The target is dihydrofolate reductase.

Target sequence: MIAAVDEEFGFGKDGKIPWHYPEDFKFFKEKTKGHVCVMGRKTFDDLLTYAKGKPVLPGRQCIVVTSTPLELGERPNAMSIREMEEWKYNNVHEVTTVSDALNISRNMPGDVFFIGGERIFASGLNMADCVYLTMIPGKHGCDRFFPHEKLRNSYQIYNKREGGDGLVFHTYVHNIFGSKNPHN

Starting minibinder: MVYPLPGVSEEELKEQEKQMEEFVKNVDEILKERPELSNTSDKALDALQKALNEKMGGDFSSRGFLREILSQ

Predicted complex (target, then binder):
Amino acid sequence: MIAAVDEEFGFGKDGKIPWHYPEDFKFFKEKTKGHVCVMGRKTFDDLLTYAKGKPVLPGRQCIVVTSTPLELGERPNAMSIREMEEWKYNNVHEVTTVSDALNISRNMPGDVFFIGGERIFASGLNMADCVYLTMIPGKHGCDRFFPHEKLRNSYQIYNKREGGDGLVFHTYVHNIFGSKNPHN
Amino acid sequence: MVYPLPGVSEEELKEQEKQMEEFVKNVDEILKERPELSNTSDKALDALQKALNEKMGGDFSSRGFLREILSQ
């Protein structure tokens, strides 16, 4: 799991990230490269806007949990494997549940990252072994919050690293490590 | 300053550290016998996770954390 939060554990305001820290986005890209990213519709729509017509999260598989179809423009009508491989959204998959996202992810290389938003974080915190949480300085008037009480209850700090501009990169790990049969 | 998780007692912190030390010790013991599993490929990490679950008596997902440990 990977997220960035402010001093109130907020991560979004009006469907957007209310800050701009290039070092955090670089960290996100480096950690998720070659892996699977599970996200909600709003998080995908923000990434799509940021991509400005380019591929979304190139070098990653994107699994979008949504009840409504994604509108990704022209799909290849031909059944050619080569045409599907060249389509700019060939790394984007739609499912209706987090359970289905995990099912299809088993056939993909790399680890699974829950990247947001609020429902995806809440679902992932009972499954993730590792949580990368970037601490953003200040209070940004967020209306979407990371479920930090669930994090506190089931996870412990593994590492802290200071970044530039008042950023701190936390790594948390699940408390069940070292326990016999932690989830019978 | 960024806020740590509140409400963790001193006793809980000591228990968490002990559990973490035991986990890392078990990883190191497996890697002494099977050093090829340190290469961080998906196949190696899956095998390391399986060996660790057998050693500790669990069925938990640890591949993300194992990748983090081996990258340091």
């Amino acid at each position: 799991m990977i997220a960035a939060v402010d001093e109130e554990f907020g991560f979004g305001k009006d469907g957007k990230i209310p800050w701009h820290y290039p070092e955090d986005f670089k960290f996100f890209k480096e950690k998720t490269k070659g892996h699977v990213c599970v996200m909600g519709r709003k998080t995908f729509d923000d990434l799509l806007t940021y991509a400005k017509g380019k591929p979304v999260l190139p070098g990653r598989q994107c699994i979008v949990v949504t009840s409504t179809p994604l509108e990704l423009g022209e799909r290849p009508n031909a059944m050619s494997i080569r045409e599907m491989e060249e389509w700019k959204y060939n790394n984007v998959h739609e499912v209706t549940t987090v359970s289905d996202a995990l099912n299809i992810s088993r056939n993909m290389p790399g680890d699974v990252f829950f990247i947001g938003g609020e429902r995806i974080f809440a679902s992932g915190l009972n499954m993730a072994d590792c949580v990368y949480l970037t601490m953003i300085p200040g209070k940004h008037g967020c209306d979407r919050f990371f479920p930090h009480e669930k994090l506190r209850n089931s996870y412990q700090i593994y590492n802290k690293r200071e970044g530039g501009d008042g950023l701190v990169f936390h790594t948390y790990v699940h408390n069940i490590f070292g326990s016999k049969n932690p989830h019978n | 300053m960024v806020y740590p998780l509140p409400g963790v007692s001193e006793e809980e912190l000591k228990e968490q550290e002990k559990q973490m030390e035991e986990f890392v010790k078990n990883v190191d013991e497996i890697l002494k016998e099977r050093p090829e599993l340190s290469n961080t490929s998906d196949k190696a990490l899956d095998a390391l996770q399986k060996a660790l679950n057998e050693k500790m008596g669990g069925d938990f997902s640890s591949r993300g954390f194992l990748r983090e440990i081996l990258s340091q």

Every structure and binding outcome here is predicted by computation, not measured.

## Variant 1

Binder Ser62, in a loop, rests against target Phe177, while Gly64 in helix 3 makes a backbone hydrogen bond to target Asp129. What does Ser62Val/Gly64Arg do?

Prediction: A gain, making this the incumbent. Val62 meets target Ile176. Arg64 keeps the backbone bond, lies against target Phe113 and Cys130, forms a salt bridge with Asp111 and hydrogen-bonds to Tyr132. These contacts may outweigh repulsion from nearby target Lys31, though neither mutation is tested alone.

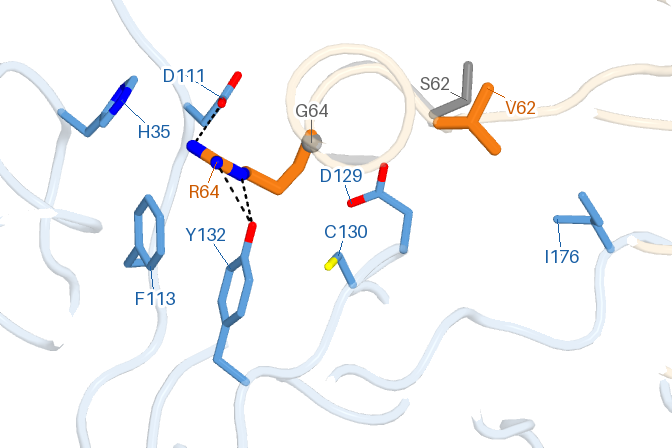
Ser62Val/Gly64Arg with target Asp111, Phe113, Tyr132 and Ile176, showing old side chains in gray, new ones in orange and target residues in blue. In every panel, a dashed line is a polar contact in that particular model; the text follows the consensus of the predictions, so the two can differ.

## Variant 2

Phe23, in the binder's helix 1, lies against target Ile176 and Phe177. How does Phe23His fare?

Prediction: A loss, so Phe23 stays. Histidine touches target Phe177 and hydrogen-bonds to its backbone but leaves Ile176, and binder Arg63 loses its bond to target Gly110. This hydrophobic patch probably prefers a nonpolar ring.

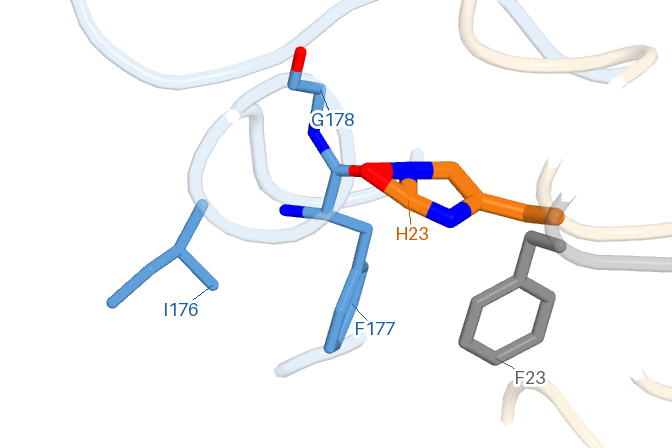
Phe23His beside target Ile176, Phe177 and Gly178.

## Variant 3

Binder loop residue Ser61 only grazes target Asp129. Does Ser61Gly matter?

Prediction: Essentially no change, and the incumbent stands. Glycine is just as marginal a contact, suggesting that the serine hydroxyl contributes little.

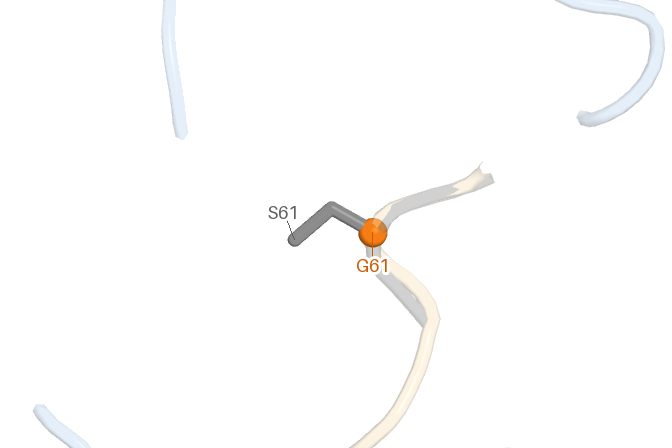
Ser61Gly, with no target residue close enough to draw.

## Variant 4

Binder Gln16 in helix 1 touches target Gln156 and makes a backbone hydrogen bond to it. Arg67 in helix 3 leans on target His35 and pairs with Asp111. What follows from Gln16Lys/Arg67Gln?

Prediction: The loss is large, and the variant is dropped. No reliable binding arrangement emerges. Neutral glutamine cannot preserve the salt bridge, a plausible cause, but the lysine may also contribute.

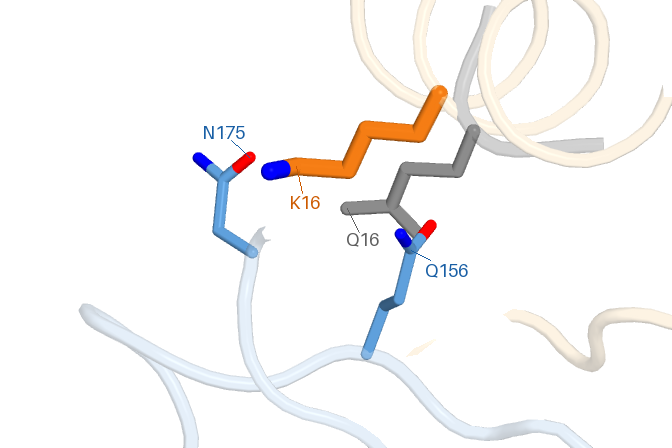
Gln16Lys with target Gln156 and Asn175.

## Variant 5

Neither Glu17 nor Val24, in the binder's helix 1, consistently touches the target. What about Glu17Arg/Val24Leu?

Prediction: This pair brings a gain and is carried forward. Neither new side chain makes a steady target contact, and binder Leu5 loses touch with target Leu151, so the contacts do not explain the result.

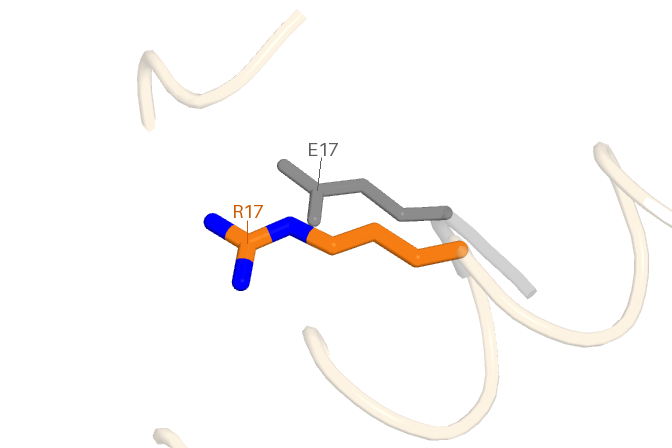
Glu17Arg, with no target residue within drawing range.

## Variant 6

Binder Phe23 now only brushes target Ile176. Phe65 in helix 3 sits against target Tyr158 and Val173, its backbone bonded to Asp129. How does Phe23Trp/Phe65His compare?

Prediction: A large loss leaves the incumbent in place. The binder cannot be placed with confidence. Histidine may be too polar for its hydrophobic surroundings, or tryptophan too bulky; their effects cannot be separated.

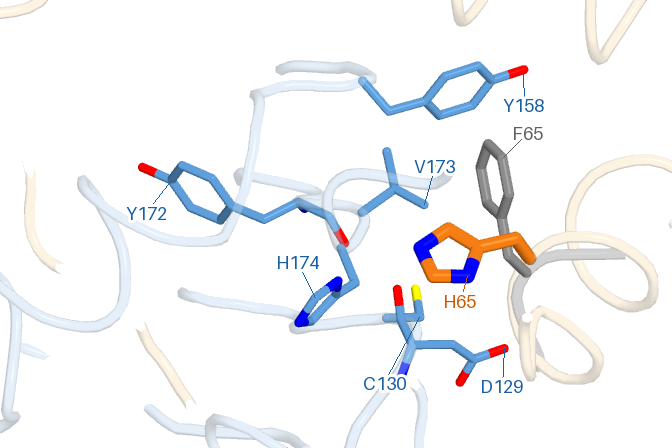
Phe65His overlaid on the earlier pose, with target Cys130, Tyr158 and Val173.

## Variant 7

Binder loop residue Asp59 skims target Asn181, while Phe65 contacts target Tyr158 and Val173. What happens with Asp59Leu/Phe65Val?

Prediction: Both are discarded after a large loss. Leu59 finds no steady partner. Val65 keeps target Asp129 and Val173 but no longer reaches Tyr158. Position 65 may need size as well as hydrophobicity, though removing Asp59 could also matter.

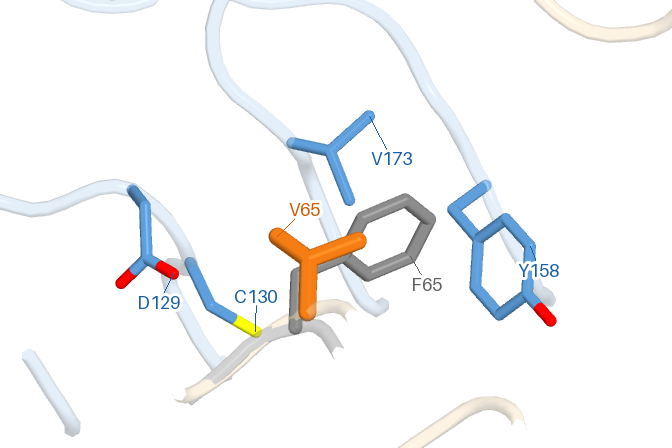
Phe65Val with target Asp129, Cys130, Tyr158 and Val173.

## Variant 8

Leu5, in the binder's opening loop, nestles against target Arg152 and Tyr172. Ile69 in helix 3 just reaches target Tyr158. What is the effect of Leu5Asp/Ile69Pro?

Prediction: A large loss, and neither is kept. The model gives no dependable complex. Proline could distort helix 3, while aspartate puts a charge where a nonpolar contact was; either might be responsible.

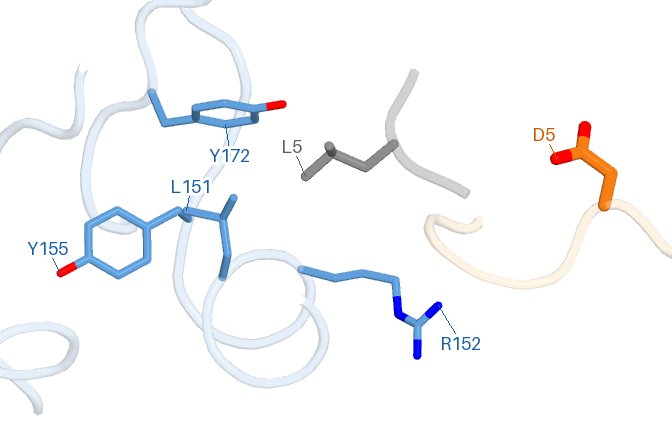
Leu5Asp overlaid on the earlier pose, with target Leu151, Arg152 and Tyr172.

## Variant 9

Binder Glu22 in helix 1 has no regular target partner, and Asp59 lightly touches target Asn181. Where does Glu22Arg/Asp59Glu lead?

Prediction: To a large loss, so the incumbent remains. The binder's placement becomes uncertain. One mutation reverses a charge and the other lengthens an acidic side chain, but the sparse original contacts offer no explanation.

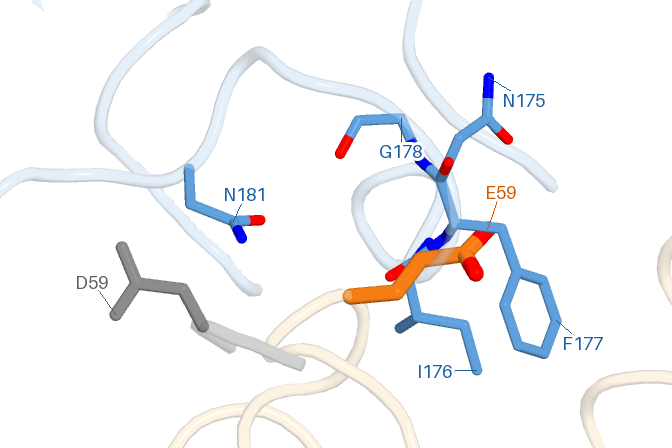
Asp59Glu overlaid on the earlier pose, with target Ile176, Phe177 and Asn181.

## Variant 10

In helix 1, binder Gln16 and Gln19 touch target Gln156 and Phe177, respectively. What does shortening both, as Gln16Asn/Gln19Asn, do?

Prediction: It yields a gain and a new incumbent. Asn16 makes a backbone hydrogen bond to target Gln156 and meets Asn175, while Asn19 contacts target Phe177 and Gly178. Binder Met20 also picks up target Gln156. Together, the shorter amides may let the helix fit more snugly.

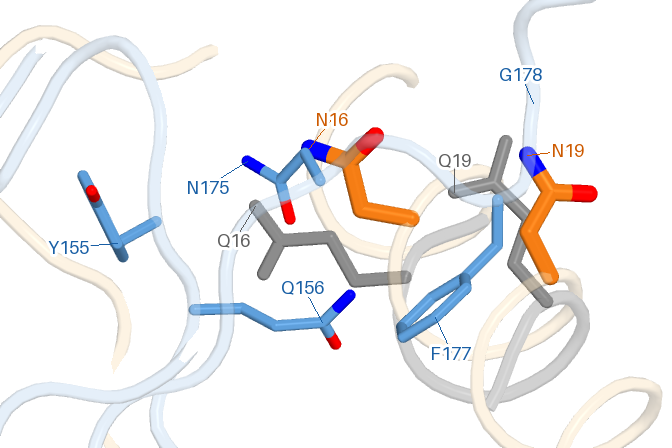
Gln16Asn/Gln19Asn with target Gln156, Asn175, Phe177 and Gly178.

## Variant 11

Binder loop residue Phe60 presses against target Ile176 and Phe177. How does Phe60Ala do?

Prediction: The result is a loss, and Phe60 is retained. Alanine makes no lasting target contact. Binder Tyr3 now touches target Lys160, but that apparently cannot replace the ring's hydrophobic packing.

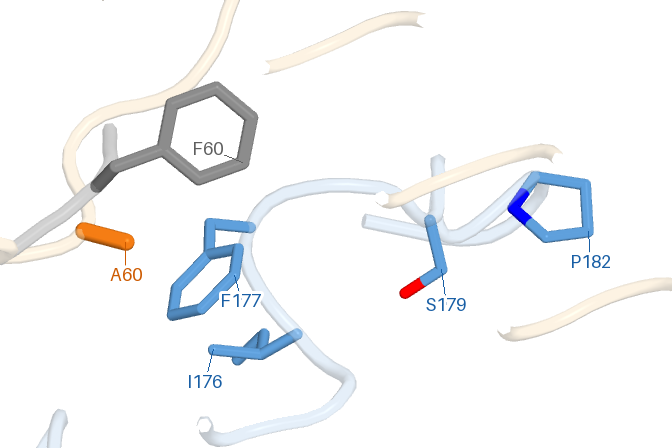
Phe60Ala with target Ile176, Phe177 and Pro182.

## Variant 12

Asp42, in the binder's helix 2, hydrogen-bonds to the backbone of target Gly110. What comes of Asp42Phe?

Prediction: A large loss; aspartate stays. No convincing bound arrangement is found. Phenylalanine's side chain cannot make that hydrogen bond, and its bulk may crowd the target loop.

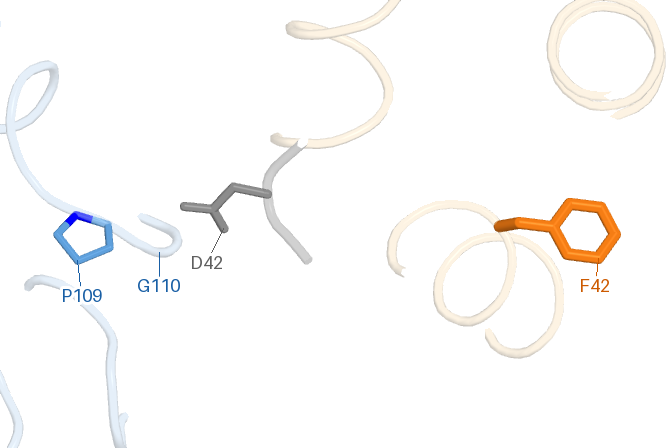
Asp42Phe overlaid on the earlier pose, with target Pro109 and Gly110.

## Variant 13

Binder Glu68 in helix 3 forms a salt bridge with target Lys31 and both touches and hydrogen-bonds to Tyr132. What does Glu68Gln change?

Prediction: It causes a large loss and is set aside. The complex is no longer modelled confidently. Glutamine has nearly the same shape and can still hydrogen-bond, so the negative charge is probably what matters, perhaps especially with binder Arg64 also near target Lys31.

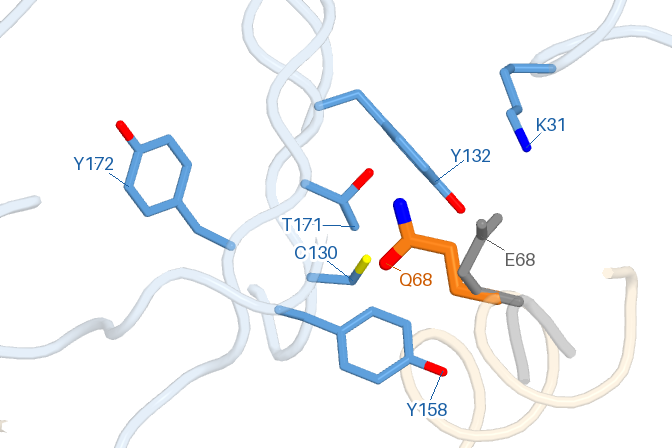
Glu68Gln overlaid on the earlier pose, with target Lys31, Tyr132 and Tyr158.

## Variant 14

Binder Met20 in helix 1 sits among target Gln156, Val173 and Phe177. How does Met20Leu compare?

Prediction: With a gain, it becomes the incumbent. Leucine keeps the same partners, and binder Phe65 adds a contact with target Cys130. The branched, less flexible side chain may fit this largely nonpolar site better.

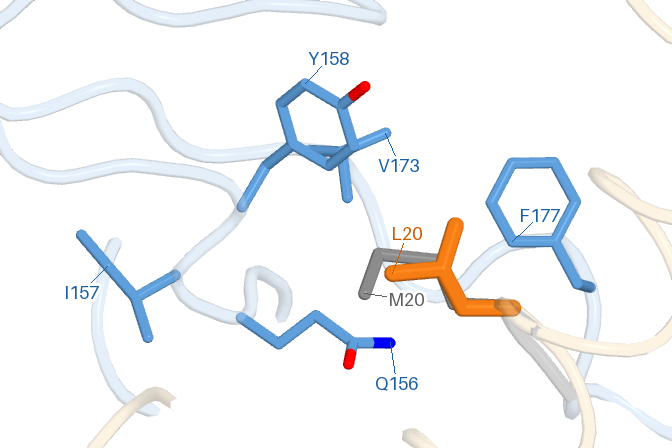
Met20Leu with target Gln156, Val173 and Phe177.

## Variant 15

Binder loop residue Leu5 now makes only glancing contact with target Arg152. What about Leu5Ile?

Prediction: The outcome is about level, and Leu5 stays. Isoleucine has no steady target contact, so the choice between these similar side chains seems unimportant at the interface's edge.

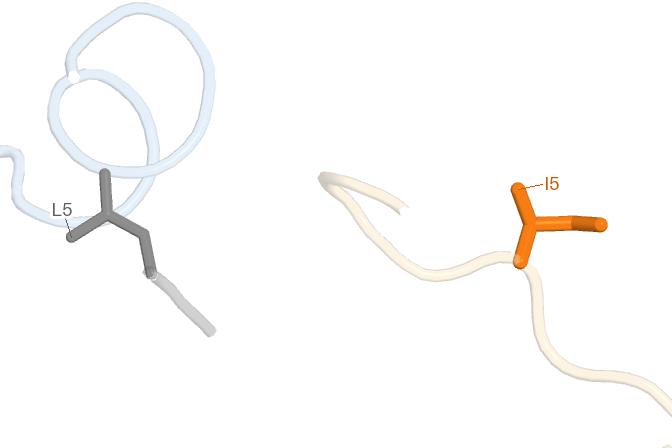
Leu5Ile, with the old binder overlaid on the new pose and no target residue near enough to draw.

## Variant 16

In the binder's loops, Pro6 touches target Arg152 and makes a backbone hydrogen bond to it, while Phe60 covers target Ile176, Phe177 and Pro182. How does Pro6Thr/Phe60Ala fare?

Prediction: A large loss, and the incumbent holds. Thr6 meets target Val168 instead, and Ala60 only grazes target Ile176. Binder Val62 gains contact with target Phe177 as binder Asn19 loses it, and Arg63 gives up its bond to target Gly110. Phe60Ala alone costs less on an earlier incumbent, suggesting that replacing Pro6 adds to the damage.

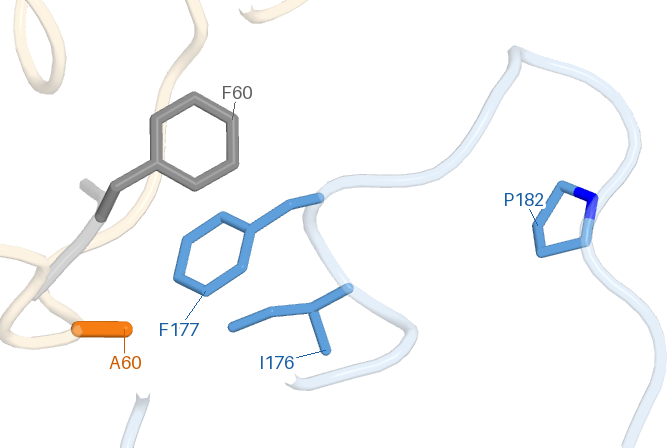
Phe60Ala with target Ile176, Phe177 and Pro182.

## What does this target want?

The best design is variant 14, a large predicted gain over the start. It carries Gln16Asn/Glu17Arg/Gln19Asn/Met20Leu/Val24Leu/Ser62Val/Gly64Arg.

Final sequence: MVYPLPGVSEEELKENRKNLEEFLKNVDEILKERPELSNTSDKALDALQKALNEKMGGDFSVRRFLREILSQ

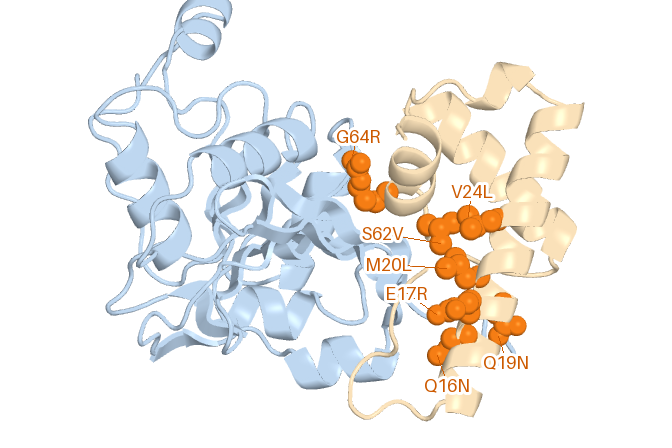
The final complex, with the target pale blue, the binder pale orange and side chains that differ from the start as orange spheres.

The predictions favor complementary charges along the binder's helix 3: Arg63, Arg64 and Arg67 around target Asp111, and acidic Glu68 facing target Lys31 and Tyr132. Backbone bonds from binder positions 63 to 65 hold target Asp129, and a small polar Asp42 suits the backbone of target Gly110.

They also favor hydrophobic cover for target Tyr158, Val173, Ile176 and Phe177, supplied by phenylalanines at binder positions 23, 60 and 65 and leucine at 20. Leu24 also reaches target Tyr158 in the final model. Short amides at binder positions 16 and 19 are favored as a pair, and Pro6 appears worth keeping against target Arg152.

The clearest changes to avoid in the binder, each a predicted loss on its own, are neutralizing Glu68, putting a bulky nonpolar ring at 42, trimming away the ring of Phe60 and making position 23 polar. Replacing Phe65 or Arg67, altering Asp59 and putting proline in helix 3 also look risky, though that evidence comes only from paired mutations.